# A nanobody against an integron gene cassette protein

The target, a bacterial integron gene cassette protein: MSQLHSIPFRPLGILKTVLESLGYQVTDCYEDLVFIEHNAFLLRMEEKGEEVSLFFNTESEPDKRAGITEALISAGNQHRLTISRLGTYRLTPNEGDNSLSLEFRENEM

The starting nanobody, numbered sequentially along its chain: EVQLVESGGGLVQAGESLRLSCAASGSTEDLISMGWYRQPPGKQREGVAAINSRGTKIYAESVKGRFAISKANAKNTVYLQMNSLRPEDTAVYYCKVLDDDYSYWGQGTQVTVSS

Predicted starting complex, target first:
Amino acid sequence: MSQLHSIPFRPLGILKTVLESLGYQVTDCYEDLVFIEHNAFLLRMEEKGEEVSLFFNTESEPDKRAGITEALISAGNQHRLTISRLGTYRLTPNEGDNSLSLEFRENEM
Amino acid sequence: EVQLVESGGGLVQAGESLRLSCAASGSTEDLISMGWYRQPPGKQREGVAAINSRGTKIYAESVKGRFAISKANAKNTVYLQMNSLRPEDTAVYYCKVLDDDYSYWGQGTQVTVSS
């Protein structure tokens, strides 16, 4: 059984709803990246629309990451999204302009 | 619906520069982000640079200081200036634009950097 090309699904509206239900405010979107106030974590929308990756800021409190992960997975599942914790990211302001640099570090959780 | 036209790729030597462009046409008034991605040979596609609707820019650490994204709002065109190119920058480069509901990909343009 072959599967034809499907229209890409992009769940930004759904993700905003999930995040707001947990008390997080979306501050910026850069392409598939969704950032929240205080930058404890970001979400990356994957090419399969139901798949969303979670990365924690390297500066976020490690003790809180498990609880945030559980809340996001649970709320995401209620909206048929699979949120998976994949690693951390580092966000650095660039000197001399208003741009940011982003580095991901994937690791086993 | 949005159509994307990419241009500017090619073969260059290490240390040289290229400028990629991506022009969006069609229903462009709802676009919230434009960006560039690349897929090196045998590797996964990775983000390179993006510019949001407010004009704020984000870069992959690996291209910081060498690549610059910019946008010509009147033309709905995003550019990627690539300076000090290295062989590891060799990849197919893709433009991606998006609104709240959909993303749109360009066809890709090959950039090859010889040592």
């Amino acid at each position: 059984m072959s599967q034809l090309h499907s229209i890409p699904f992009r769940p930004l509206g759904i993700l905003k709803t999930v995040l707001e239900s947990l008390g997080y405010q979306v501050t910026d979107c850069y392409e598939d990246l969704v950032f929240i106030e205080h930058n404890a974590f970001l979400l990356r929308m994957e090419e399969k629309g139901e798949e969303v990756s979670l990365f924690f800021n390297t500066e976020s409190e490690p003790d809180k990451r498990a609880g945030i992960t559980e809340a996001l997975i649970s709320a995401g599942n209620q909206h048929r999204l699979t949120i998976s914790r994949l690693g951390t990211y580092r966000l650095t302001p660039n000197e001399g302009d208003n741009s940011l640099s982003l580095e991901f570090r994937e690791n086993e959780m | 619906e949005v159509q994307l036209v990419e241009s500017g790729g090619g073969l260059v030597q290490a240390g040289e520069s290229l400028r990629l462009s991506c022009a969006a046409s069609g229903s462009t008034e709802d676009l919230i982000s434009m960006g560039w991605y690349r897929q090196p040979p045998g590797k996964q596609r990775e983000g390179v640079a993006a510019i949001n609707s407010r004009g704020t820019k984000i870069y992959a650490e690996s291209v910081k200081g060498r690549f610059a994204i910019s946008k010509a709002n009147a033309k709905n065109t995003v550019y990627l200036q690539m300076n000090s190119l290295r062989p590891e920058d060799t990849a197919v480069y893709y433009c991606k634009v998006l609104d709240d509901d959909y993303s749109y990909w360009g066809q890709g343009t090959q950039v090859t950097v010889s040592s």

All structures here are computer models, and every effect on binding is predicted from them rather than measured.

## The CDR loops and the target's Asp28–Glu31 stretch

With R54I+I58V+Y102G in place, the binder is predicted to fall far short of the starting design, our reference. No reliable pose emerges. In CDR2, Arg54 forms a salt bridge with target Asp28, and Ile58 nestles among target Tyr30, Phe35, Leu100 and Leu102; in CDR3, Tyr102 rests on target Ile7. Removing a charge and shrinking two packing groups could each contribute.

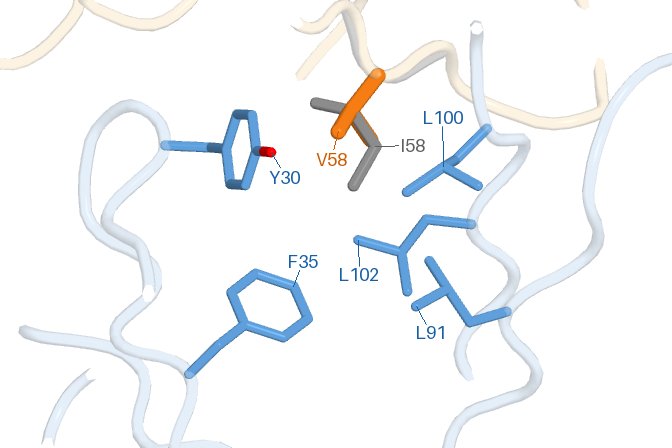
I58V beside target Tyr30, Phe35, Leu100 and Leu102, with the old side chain gray, the new one orange and the target blue. Each close-up shows one of several predicted models, with close polar atoms joined by dashes; the description keeps to bonds found in a majority of the models.

M34K+G35S+Y102E, applied to the reference, yields a much looser binder in the prediction. In CDR1, the backbones of Met34 and Gly35 both hydrogen-bond to target Glu31. Ser35 still reaches that glutamate, but Lys34 and Glu102 make no lasting contact, and binder Ser33 loses a bond to it. A new salt bridge from binder Lys96 apparently cannot compensate.

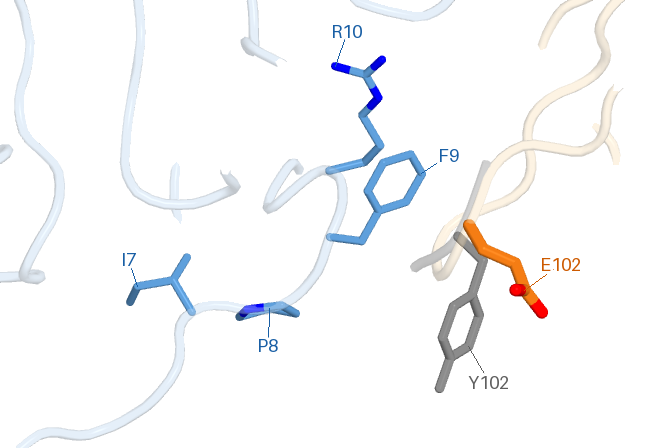
Y102E near target Ile7, Pro8, Phe9 and Arg10.

M34K+Y59T+L98R: essentially no change in predicted binding, so we keep the reference. Lys34 holds its backbone bond this time. Thr59 preserves Tyr59's backbone pairing with target Leu100 and Leu102, trading contact with target Ser99 for a hydrogen bond to Ser101. Arg98 in CDR3 gains a salt bridge to target Asp32, while framework Arg45 loses one to target Glu47. These changes may cancel.

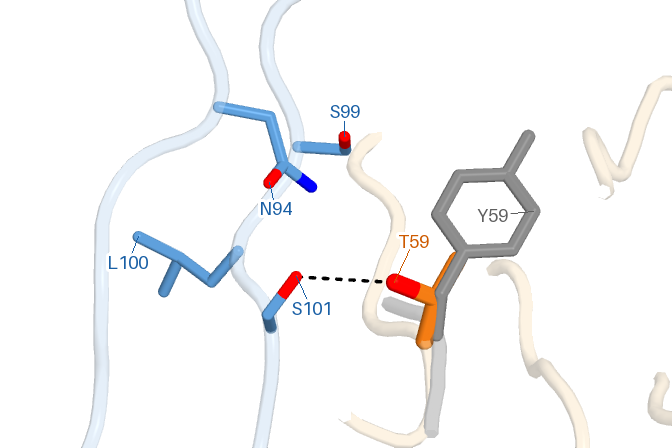
Y59T near target Ser99, Leu100 and Ser101.

Against the reference, G35D+T56I+Y102R is predicted to leave a far poorer binder. The model finds no dependable pose. Thr56 normally touches target Tyr30, but my suspicion falls on Asp35, which puts a negative charge where the backbone receives target Glu31.

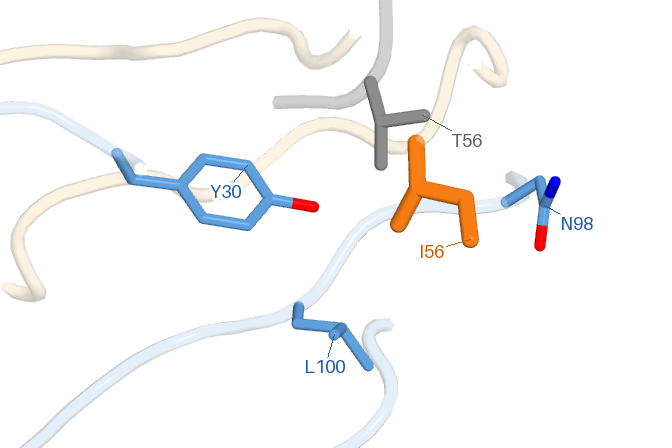
T56I near target Tyr30, Asn98 and Leu100.

If the binder is given R54N+Y59Q+Y102Q, it is predicted to bind worse. Gln59 maintains the backbone pairing, and Gln102 shifts from target Ile7 to Phe9. Neutral Asn54, though, loses the salt bridge to target Asp28, and binder Asn52 lets go of that aspartate too, suggesting that the two contacts support each other.

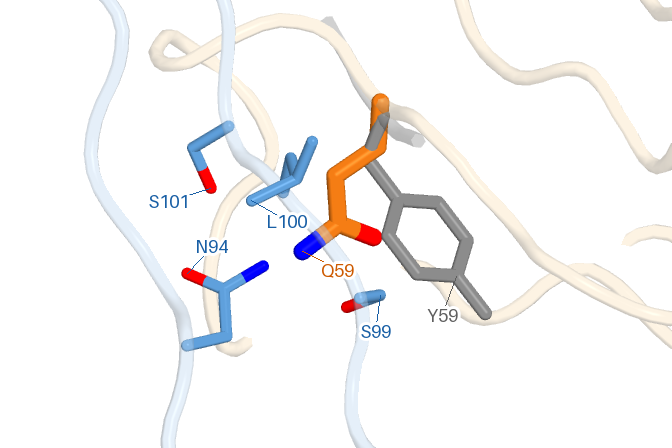
Y59Q near target Ser99, Leu100 and Ser101.

## CDR3 and the neighboring CDR1 and CDR2 contacts

With L98E+D100Y+D101Q in place, the binder is expected to underperform the reference badly. Both original aspartates only graze the target; Tyr100 now lies against target Leu12, while Gln101 stays marginal. Leu98 sits against target Arg10 and Glu31, so a glutamate there gains a salt bridge with the first but may be repelled by the second.

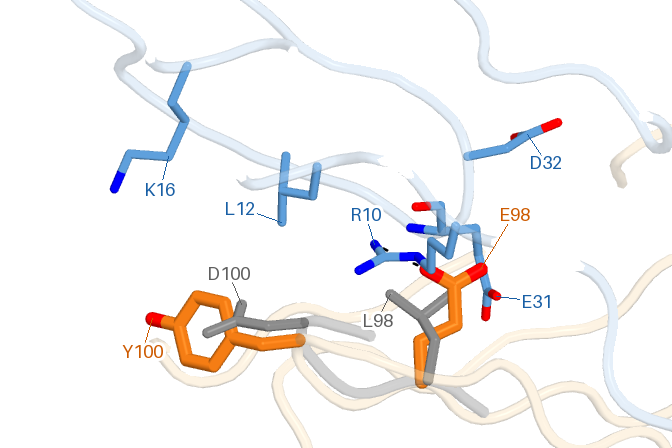
L98E+D100Y near target Arg10, Leu12 and Glu31.

I58Y+D99E yields a far looser predicted binder. With no credible pose, we can only reason from the reference. Tyrosine may be too bulky and polar for the hydrophobic cluster around binder position 58, and replacing Asp99 could disturb its backbone bond to target Arg10.

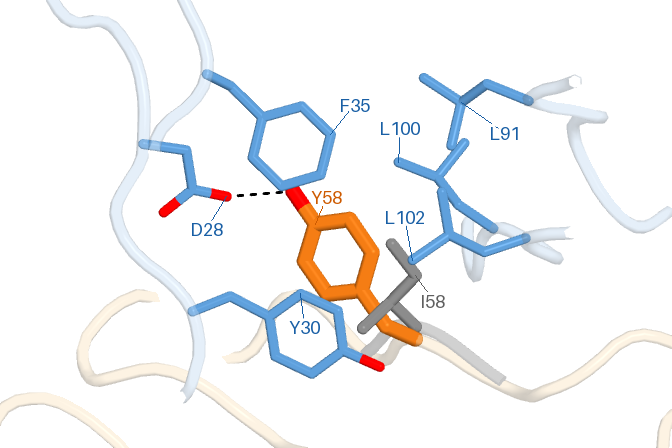
I58Y beside target Tyr30, Phe35, Leu100 and Leu102.

S33E+Y59L+D100G: a worse binder, by prediction. Ser33 hydrogen-bonds to target Glu31, including its backbone; Glu33 gives that up and merely leans on target Cys29, plausibly avoiding a like charge. Leu59 keeps the backbone pairing without touching target Ser99, and Gly100 has no steady contact.

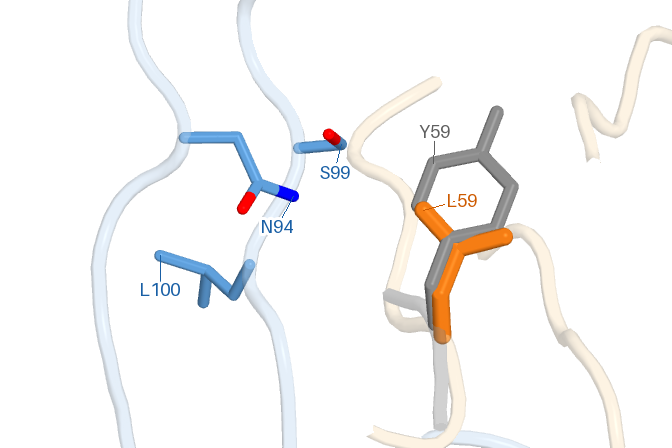
Y59L near target Asn94, Ser99 and Leu100.

Against the reference, T56N+D99Q is predicted to give a better binder, and we carry both substitutions forward. Asn56 lies on target Tyr30 as threonine did, while Gln99 loses the backbone bond to target Arg10. The gains appear elsewhere: binder Arg54 bonds to the backbone of target Thr27, and binder Asp101 settles against Arg10. The loops may have adjusted, but the contacts don't tell us which substitution helps.

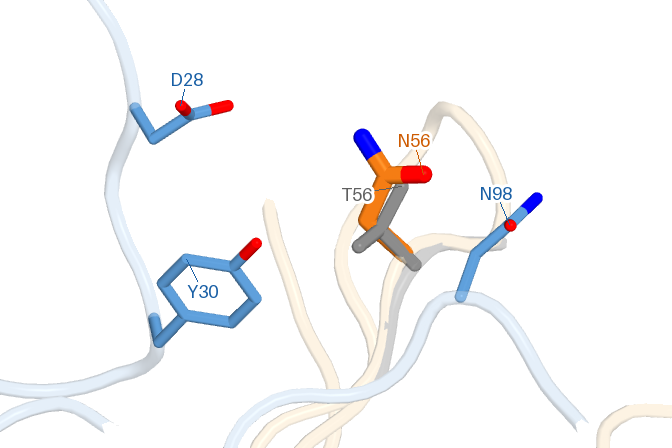
T56N near target Asp28, Tyr30 and Asn98.

## Around target Tyr30 and Glu31, and along the paired strand

If the new reference is given S33T+G35Q+R54S, it is expected to bind far worse. No convincing pose is found. Threonine and glutamine add bulk where Ser33 and Gly35 hold target Glu31, and Ser54 cannot replace the salt bridge to target Asp28, so two anchors are probably disturbed together.

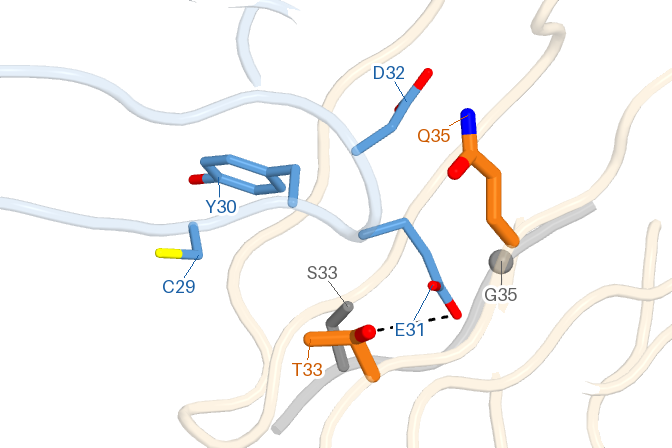
S33T+G35Q near target Cys29, Tyr30, Glu31 and Asp32.

With N52M+N56R+K96A in place, the binder is predicted to trail the reference by a wide margin. The pose is again uncertain. Methionine cannot reproduce Asn52's hydrogen bond to target Asp28, arginine may crowd target Tyr30, and alanine removes Lys96's salt bridge to target Asp32.

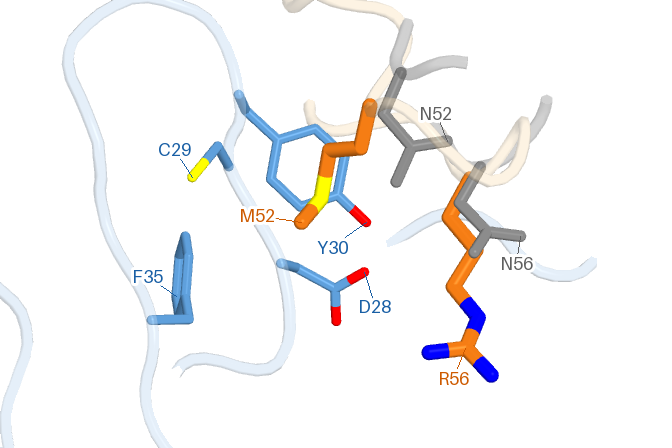
N52M+N56R, laid onto the earlier design's pose, near target Asp28, Tyr30 and Phe35.

K57M+S103M yields a much looser binder in the model. Met57 keeps Lys57's backbone bond to target Leu100 and adds contact with Ser99. Met103, replacing a CDR3 serine that hardly reaches the target, presses on target Glu31 and Asp32. Meanwhile binder Ser33 and Met34 each lose a hydrogen bond to Glu31. The added packing may come at the expense of that polar network.

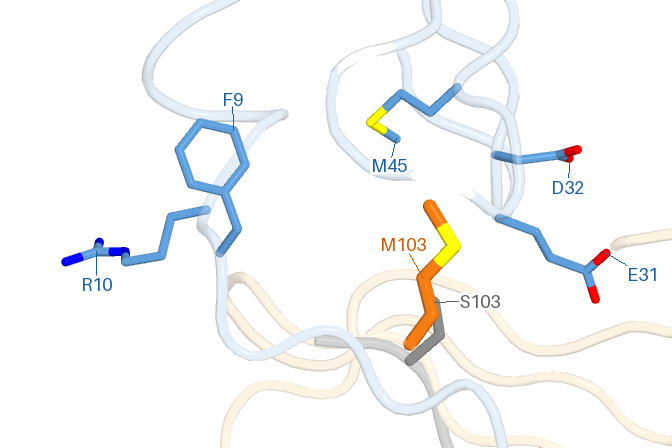
S103M near target Arg10, Glu31 and Asp32.

G35H+N52M+Y59S: a far worse predicted binder. There is no trustworthy pose to inspect. Histidine probably crowds target Glu31, methionine forfeits Asn52's bond to target Asp28, and serine removes the ring that touches target Ser99.

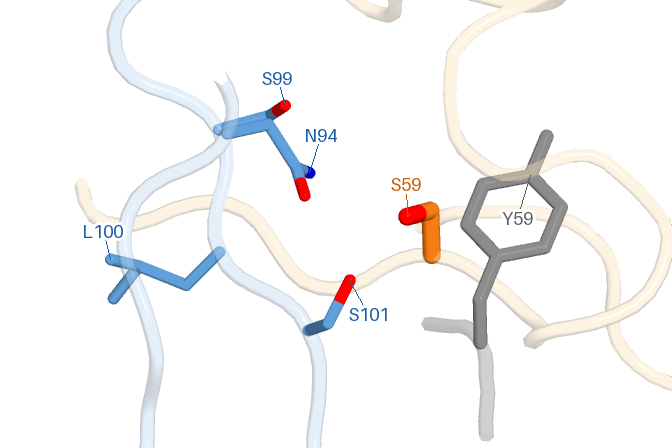
Y59S near target Ser99, Leu100 and Ser101.

Against the reference, S33A+A50P+Y59F is predicted to leave a much poorer binder. It has no well-defined pose. Alanine lacks Ser33's hydroxyl for bonding to target Glu31, and proline could distort the CDR2 backbone where Ala50 meets target Tyr30. Phe59 is a milder change, but we cannot judge it separately.

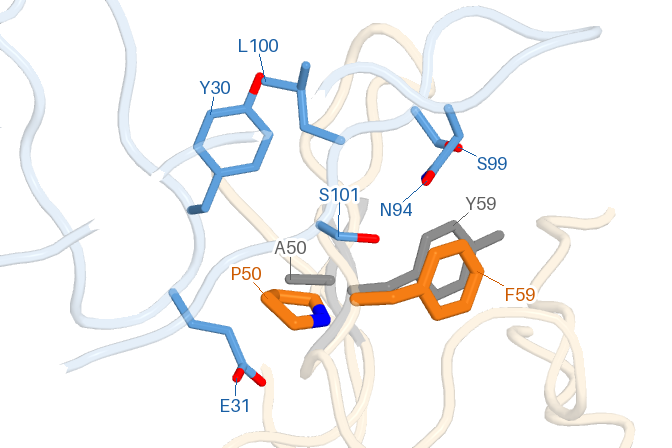
A50P+Y59F near target Tyr30, Glu31, Ser99 and Leu100.

If the binder is given I32W+S33A+N52L, it is predicted to bind much worse. Here too the model cannot place it with confidence. Ile32 in CDR1 only brushes target Leu12 and Cys29, and tryptophan may not fit there. Ala33 and Leu52 remove polar groups serving target Glu31 and Asp28.

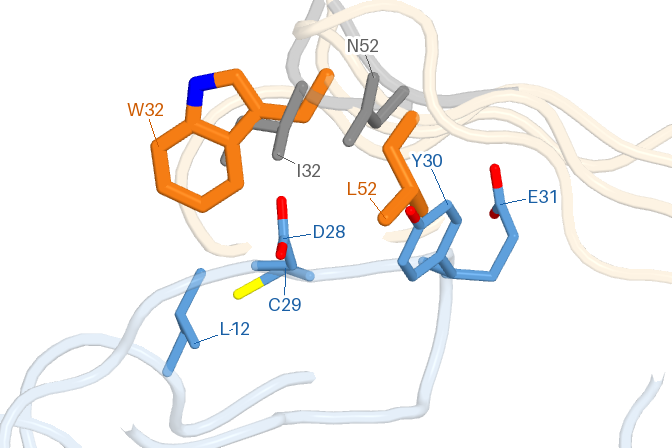
I32W+N52L, laid onto the earlier design's pose, near target Leu12, Asp28, Cys29 and Tyr30.

With Y59R+Y102G in place, the binder is predicted to underperform the reference severely. Arg59 retains the backbone pairing and adds a salt bridge to target Asp97. Position 102 hardly touches the target before or after, yet neighboring Asp101 loses its hold on target Arg10 and Leu12. Perhaps Tyr102 helps to shape CDR3.

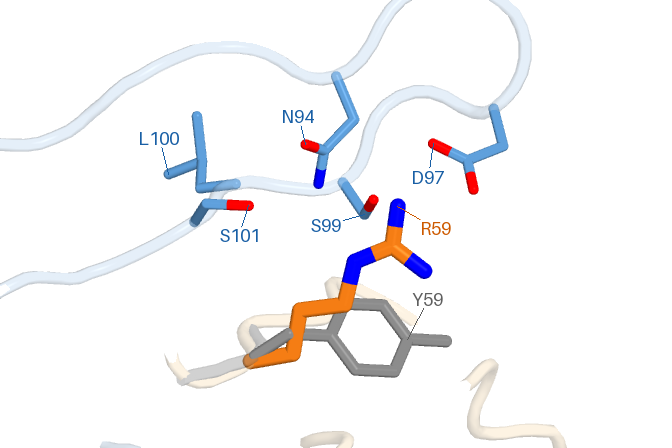
Y59R near target Asp97, Ser99 and Leu100.

S33H+D100I yields a far looser predicted binder. His33 spreads over target Cys29, Tyr30 and Glu31 and bonds to the Cys29 backbone, but the hydrogen bonds from binder positions 33, 34 and 35 to Glu31 all disappear. Ile100, like the aspartate, is peripheral. The larger ring probably displaces the glutamate.

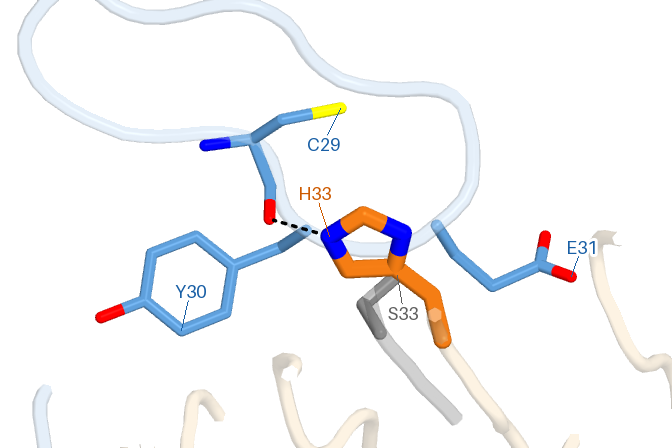
S33H near target Cys29, Tyr30 and Glu31.

## The target's Arg10 loop and hydrophobic cluster

R54K+L98A+D100E: a better binder by prediction, and our new reference. Lys54 preserves the salt bridge to target Asp28. Ala98 still touches target Arg10 but no longer Glu31. Glu100, replacing a marginal aspartate, bonds to Arg10 through its backbone, as Gln99 now does too. A smaller residue at 98 may let CDR3 settle closer, though the three substitutions share the credit.

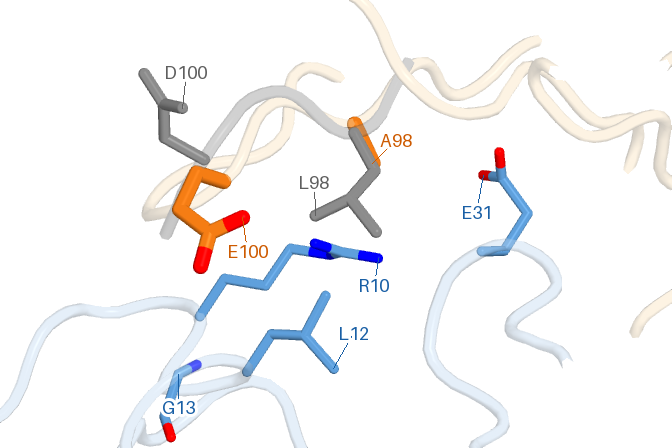
L98A+D100E near target Arg10, Leu12, Gly13 and Glu31.

Against that reference, L31I+S53D+I58L is predicted to leave a better binder, and we keep all three. Positions 31 in CDR1 and 53 in CDR2 have no stable target contact before or after. Leu58 meets the same four hydrophobic target residues as isoleucine. Binder Ser33 and Ala50 gain contact with target Tyr30, and Asn56 bonds to target Asp28. That suggests a snugger fit, whose source is not isolated.

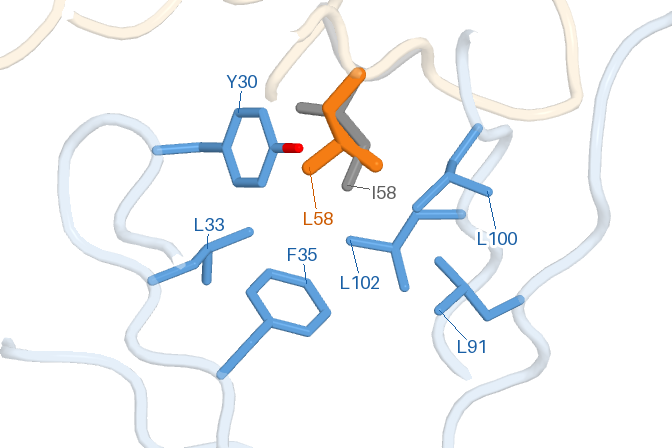
I58L beside target Tyr30, Phe35, Leu100 and Leu102.

## What this target wants from a binder

The best design carries L31I+S53D+R54K+T56N+I58L+L98A+D99Q+D100E. It has a confidently modelled interface and is predicted to bind far better than the start.

Its sequence: EVQLVESGGGLVQAGESLRLSCAASGSTEDIISMGWYRQPPGKQREGVAAINDKGNKLYAESVKGRFAISKANAKNTVYLQMNSLRPEDTAVYYCKVAQEDYSYWGQGTQVTVSS

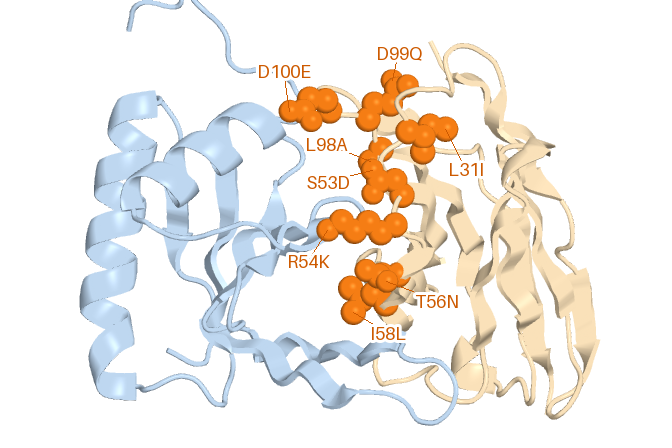
The whole final complex, with the target pale blue, the binder pale orange and the side chains that differ from the start as orange spheres.

Since substitutions always come in groups, the preferences at single positions are inferences. The predictions most consistently favor cradling target Glu31 with binder Ser33, the backbone at 34 and Gly35. Every candidate that replaces Ser33 or Gly35 is predicted to fare worse.

Around target Asp28, the predictions favor polar Asn52 and Asn56 and a positive side chain at 54. Binder position 58 suits leucine or isoleucine against target Tyr30, Phe35, Leu100 and Leu102. Positions 57, 59 and 61 pair with the target strand through their backbones, with tyrosine retained at 59 and threonine apparently tolerated.

In CDR3, the predictions favor Lys96 opposite target Asp32, a small residue at 98, and backbone bonds from the 99–101 stretch to target Arg10, with Tyr102 left in place. Framework Arg45 adds a salt bridge to target Glu47.

They argue against bulk or negative charge next to target Glu31, hydrophobic residues at binder position 52, and neutral ones at 54. Above all, they disfavor new contacts gained at the cost of the hydrogen bonds to Glu31.